User: An isoleucine on one strand of this target, an NlpC/P60 family protein from Bacteroidales, meets two loops of a nanobody. What holds the pair together? Both chains are numbered sequentially, without an antibody scheme.

Target: MGGMTMSGVDCSGFVYNVYKDVYGISLPRNSQDIEKVVDPINDRKKLEEGDLVFFNGRSGKVNHVGIYIKDDTFVHTSTSRGVMISNLNEKYWANVYRRGGRHPELKDKKDKNKKA

Starting nanobody: QVQLVESGGGLVQAGGSLRLSCAASGYTSDIIVFGWFRQAPGKEREGVAAMSSSGVLRLYADSVKGRFTISRDKGKNTVYLQMDSLKPEDTATYYCAAHRSTRGGGTEVQWGQGTQVTVSS

Model: The structures are computed, so every binding effect is a prediction rather than a measurement. That isoleucine is the target's Ile85, contacted by the binder's Val33 in CDR1 and His99 in CDR3. In CDR2, Leu59 rests against the target's Met6 and Phe14, while Ser52 and Ser54 hydrogen-bond to its Glu49. Each round makes replacements in the current lead, initially this nanobody.

User: Does S29N/S101N outperform the starting design?

Model: No, predicted binding is on par. In CDR3, Asn101's amide hydrogen-bonds to the target's Thr73, Asn87 and Asp71 backbone, which serine only grazes. In CDR1, however, position 29 loses its backbone hydrogen bond to the target's Lys70. Gain and loss may cancel, and neither replacement is kept.

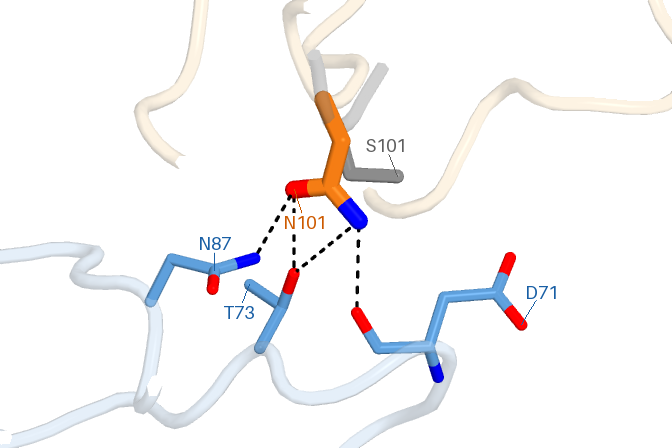
S101N beside Asp71, Thr73 and Asn87, with the old side chain gray, the new one orange and target residues blue. Here and below, any dashes link polar atoms that lie close in one sampled model; the text follows the consensus of the predictions, so the two can differ.

User: Is G104N/G105E predicted to strengthen or weaken binding?

Model: Neither, so the lead stands. In CDR3, Asn104 brushes the target's Asn89, where glycine has no steady contact, and Glu105 gives up glycine's faint contacts nearby. The pose shifts, bringing the binder's Leu57 against the target's Tyr23 and Ile69, but neither new side chain finds a firm partner.

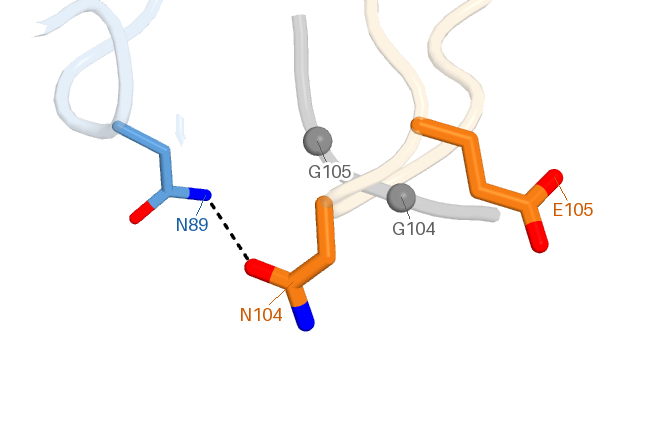
G104N/G105E near the target's Asn89, with the old binder laid onto the new pose.

User: What is the effect of H99Y/G105T?

Model: Positive, by prediction, and this becomes the current lead. Tyr99 lies against the target's Ile85 as histidine does, and Thr105 only skims its Asn89. But the pose shifts and engages the binder's framework: Phe37 reaches Ile85, Glu44 forms a salt bridge with the target's Arg81, and Gly47 hydrogen-bonds to that arginine, backbone to backbone. This plausibly outweighs losing Ser52's bond to the target's Glu49, though neither replacement can be credited alone.

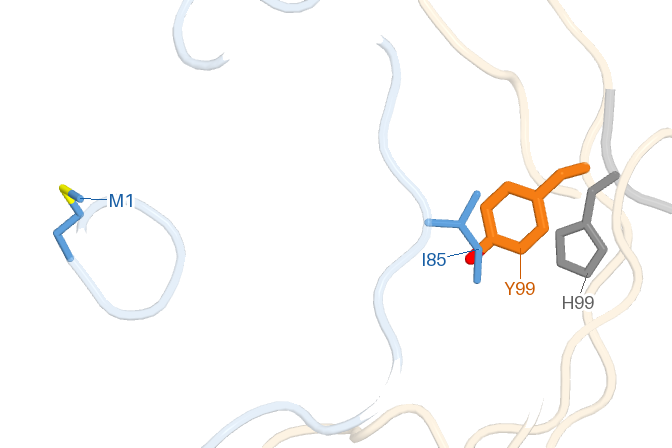
H99Y with the target's Met1 and Ile85.

User: Does S54G/T105I bind better than the current lead?

Model: No, it is predicted to underperform and is dropped. Glycine lacks the hydroxyl with which Ser54 bonds to the target's Glu49, and Ile105, like threonine, only skims a polar stretch around the target's Asn89. The binder's Ser52 regains Glu49, but the pose moves and those three framework contacts disappear, which may be the greater cost.

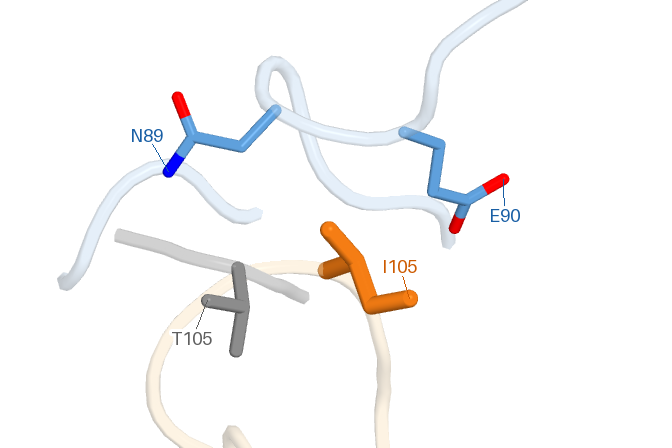
T105I near the target's Asn89 and Glu90.

User: Does V33N/A50W strengthen or weaken binding?

Model: It is predicted to weaken it, so the lead stays. Val33 nestles against the target's Ile69 and Ile85, whereas polar Asn33 hardly reaches them. In CDR2, Trp50 goes far beyond alanine's light touch, meeting both isoleucines and the target's Met1 and Met4. Its bulk may displace the binder, since the pose shifts and Gly47 loses its backbone bonds to the target's Arg81 and Val83.

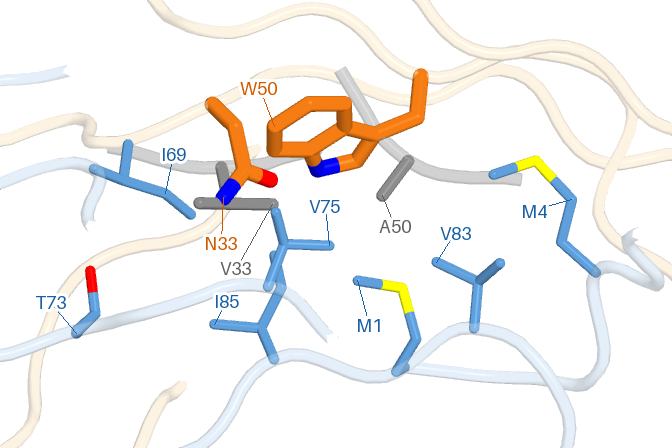
V33N/A50W among target residues including Met1, Met4, Ile69 and Ile85.

User: What is the effect of V56A/G104Y?

Model: Neutral in the prediction, and neither is retained. In CDR2, valine and alanine at 56 both just graze the target's Val22 and Glu49. Tyr104 loses glycine's faint contact with the target's Asn89 and finds no replacement. Both positions seem peripheral.

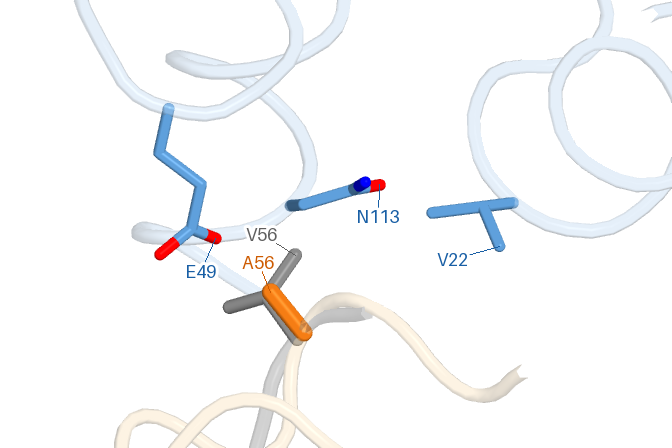
V56A near the target's Val22, Glu49 and Asn113.

User: Is it correct that V33I/Y99E beats the lead?

Model: No, predicted performance is level, and the lead holds. Both new residues still contact the target's Ile85. Ile33 trades the target's Ile69 for Met1, whose backbone bonds to Glu99. The pose shifts, and the binder's Ser29 and Ile31 regain backbone bonds to the target's Lys70, perhaps offsetting the lost framework contacts.

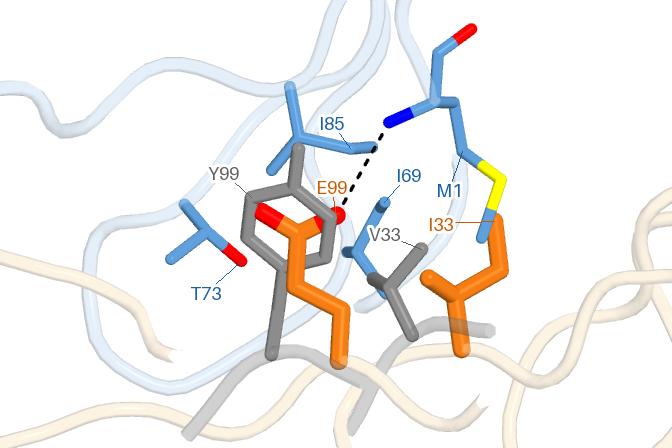
V33I/Y99E with the target's Met1, Ile69, Thr73 and Ile85.

User: Which way does L59Y/Y99W move binding?

Model: It is predicted to weaken it, and the pair is discarded. Leu59 sits against the target's hydrophobic Phe14, Val18 and Val75. Tyr59 keeps these and adds the target's Ile69, which the binder's Ser52 stops touching. Trp99 stays on the target's Ile85. The larger rings may fit less comfortably, but the contacts give no clear cause.

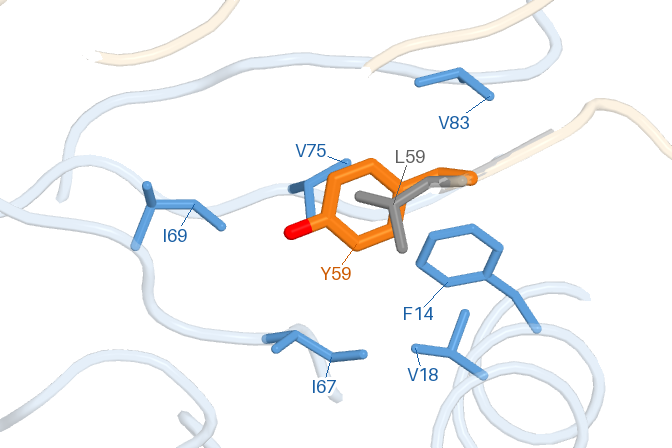
L59Y among target residues including Phe14, Val18, Ile69 and Val75.

User: And S29D/V109A?

Model: Positive, as computed, making it the current lead. Neither position 29 in CDR1 nor 109 in CDR3 has a steady target contact before or after, so the contacts leave this gain unexplained.

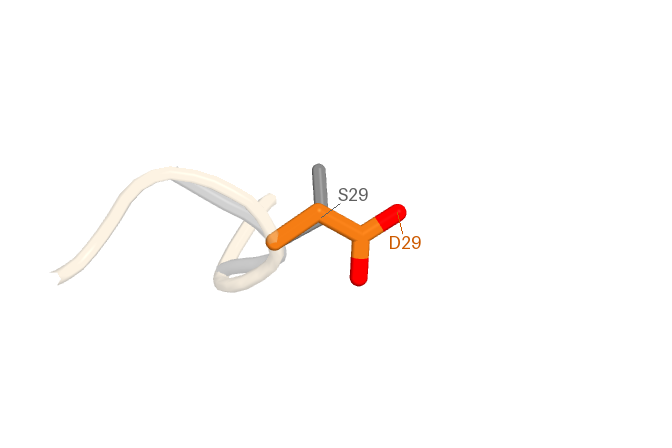
S29D, with no target residue close enough to draw.

User: Does V33I/S52L outperform that lead?

Model: No, it is predicted to fall behind and is set aside. Ile33 keeps valine's contacts with the target's Ile69 and Ile85. Leu52 keeps serine's contact with Ile69 but also presses on the target's Glu49, which loses the binder's Ser54 hydrogen bond and Leu57 contact. Leucine crowding that acidic group is a plausible cause.

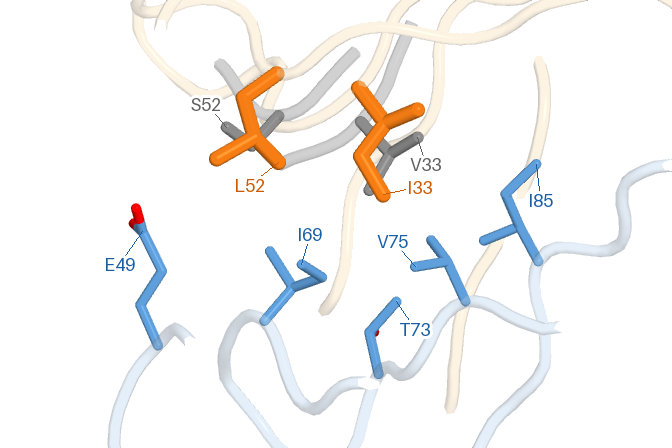
V33I/S52L with target residues including Glu49, Ile69 and Ile85.

User: Does V33A/G104V strengthen or weaken binding?

Model: Neither, according to the prediction, and the lead is unchanged. Shorter Ala33 draws back from the target's Ile69 and Ile85, and Val104 loses the backbone bond that glycine makes to the target's Asn89 in this lead. The binder's Glu44 also loses its salt bridge, so none of these seems indispensable.

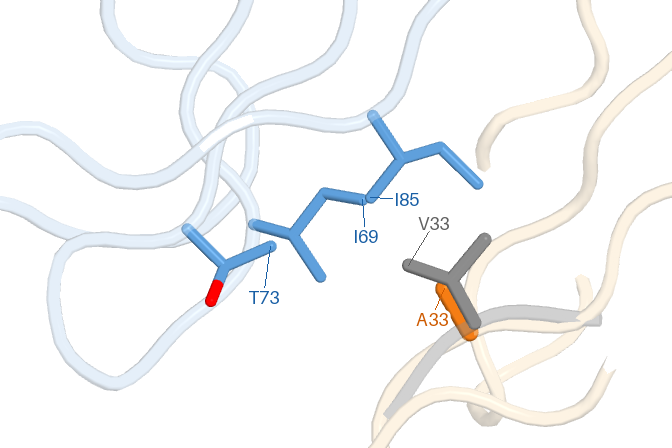
V33A beside the target's Ile69, Thr73 and Ile85.

User: What is the effect of I31Y/Y99H?

Model: Neutral, by prediction, so neither carries forward. Position 31 in CDR1 has no steady target contact with either side chain, and His99 covers the target's Ile85 as tyrosine does. That cautions against crediting the earlier gain to tyrosine alone.

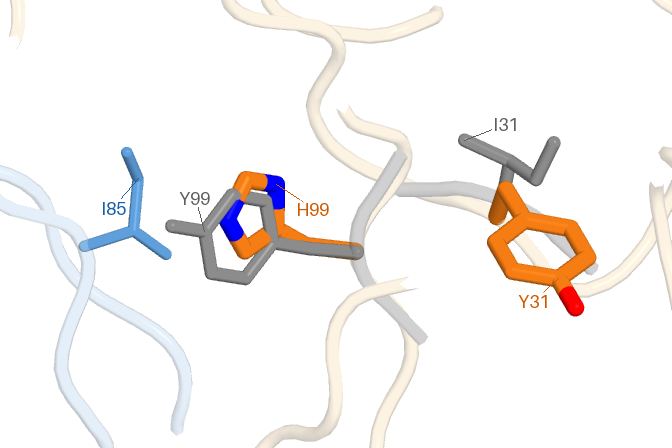
I31Y/Y99H with the target's Ile85.

User: Is Y99H/G106Y better than the lead?

Model: No, predicted binding is comparable, and the lead remains. His99 again holds the target's Ile85. In CDR3, Tyr106 forfeits glycine's backbone bond to the target's Asn87, while the binder's Glu46 gains contact with the target's Arg81, possibly compensating.

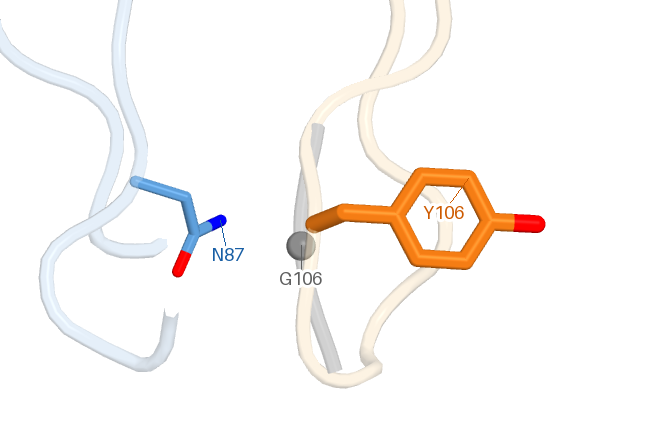
G106Y near the target's Asn87.

User: Does L59K/S101R strengthen binding or weaken it?

Model: It is predicted to weaken it greatly and is rejected. Lys59 contacts the same target residues as leucine, Phe14, Val18 and Val75, but brings a charge into that nonpolar patch, probably at a steep cost in lost hydration. Arg101 may contribute too: it touches the target's Asp71, as serine does, without forming a salt bridge. The binder's Gly106 also loses its backbone bond.

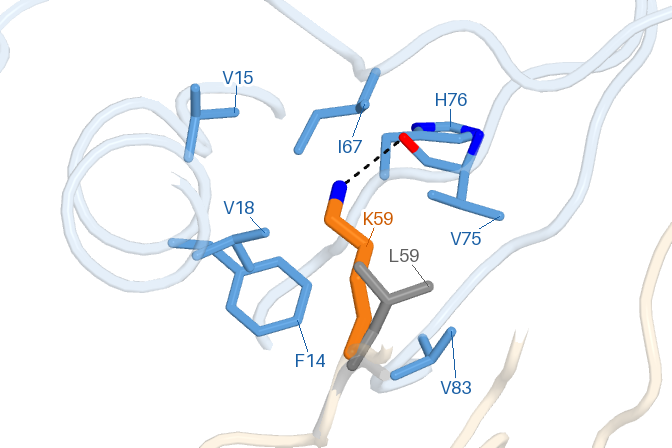
L59K among target residues including Phe14, Val18, Ile67 and Val75.

User: What does A50K/Y99D do?

Model: The predicted effect is negative, so the lead stays. Lys50 extends beyond alanine to the target's Met4 and Val83, bonding to the latter's backbone, while short, charged Asp99 gives up most of tyrosine's contact with the target's Ile85. The pose shifts, breaking the binder's Glu44 salt bridge and both Gly47 backbone bonds. As with tryptophan, a large residue at 50 may obstruct the framework's approach.

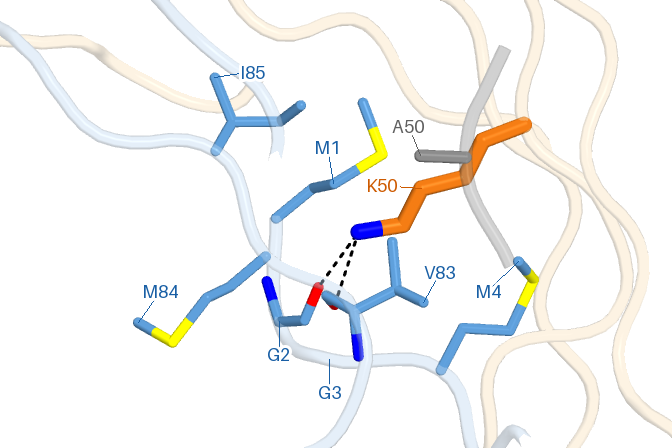
A50K beside target residues including Met4, Val83 and Ile85.

User: Does S52G/Y99I outperform the lead?

Model: No, it is predicted to bind far more weakly and is not kept. Gly52 loses serine's contact with the target's Ile69, though Ile99, like tyrosine, meets its Ile85. The binder's Leu57 leaves the target's Ile67, and its Thr107 loses hydrogen bonds to the target's Thr73 and Asn87. Glycine may loosen CDR2 and branched isoleucine may disturb CDR3, but their effects cannot be separated.

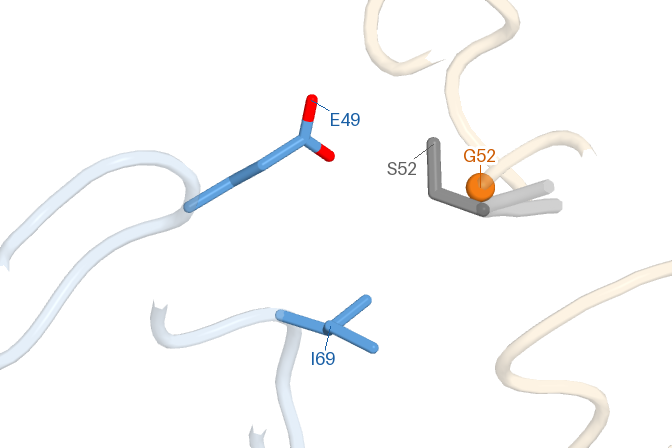
S52G near the target's Glu49 and Ile69.

User: Does S54D/L59I strengthen or weaken binding?

Model: It is predicted to strengthen it, and it becomes the current lead. Ile59 keeps the target's Phe14 and Val75 and exchanges Val18 for Val83. Asp54 swaps serine's hydrogen bond for a like charge near the target's Glu49, which looks unfavorable. A better hydrophobic fit at 59 is therefore the likelier explanation, though no variant isolates it.

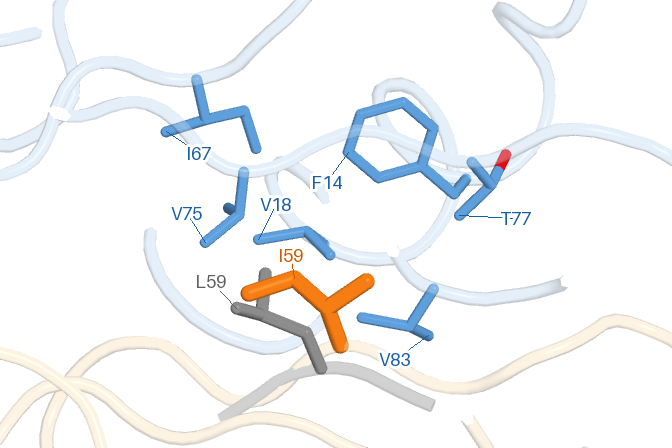
L59I among target residues including Phe14, Val18, Val75 and Val83.

User: Which design is best overall?

Model: That one, carrying S29D/S54D/L59I/H99Y/G105T/V109A. It is predicted to bind far better than the start, with a confidently modeled interface.

Final nanobody: QVQLVESGGGLVQAGGSLRLSCAASGYTDDIIVFGWFRQAPGKEREGVAAMSSDGVLRIYADSVKGRFTISRDKGKNTVYLQMDSLKPEDTATYYCAAYRSTRGTGTEAQWGQGTQVTVSS

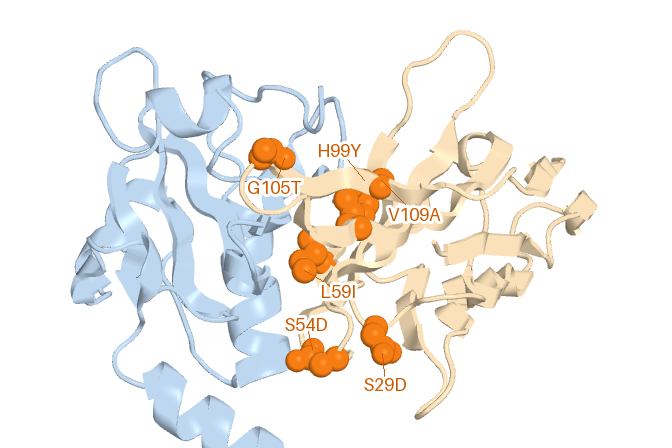
The final complex, with the target pale blue, the binder pale orange and side chains that differ from the start as orange spheres.

User: What does this target want from a binder?

Model: The predictions favor nonpolar cover for its hydrophobic strand and helix residues. The binder's Val33, Phe37 and Tyr99 gather on the target's Ile85, with histidine also serving at 99. A branched aliphatic residue at binder position 59 suits the target's Phe14, Val75 and Val83, while Leu57 covers its Val22, Tyr23, Ile67 and Ile69.

Polar contacts surround this core. The binder's Glu44 and Lys65 pair with the target's Arg81 and Asp21, respectively. Its Gly47 backbone bonds to the target's Arg81 and Val83, and its Thr107 to the target's Thr73 and Asn87.

Since replacements come in pairs, the cautions are inferences. The predictions favor keeping a small alanine at binder position 50 and serine at 52, and avoiding lysine or tyrosine at 59 and tryptophan, aspartate or isoleucine at 99.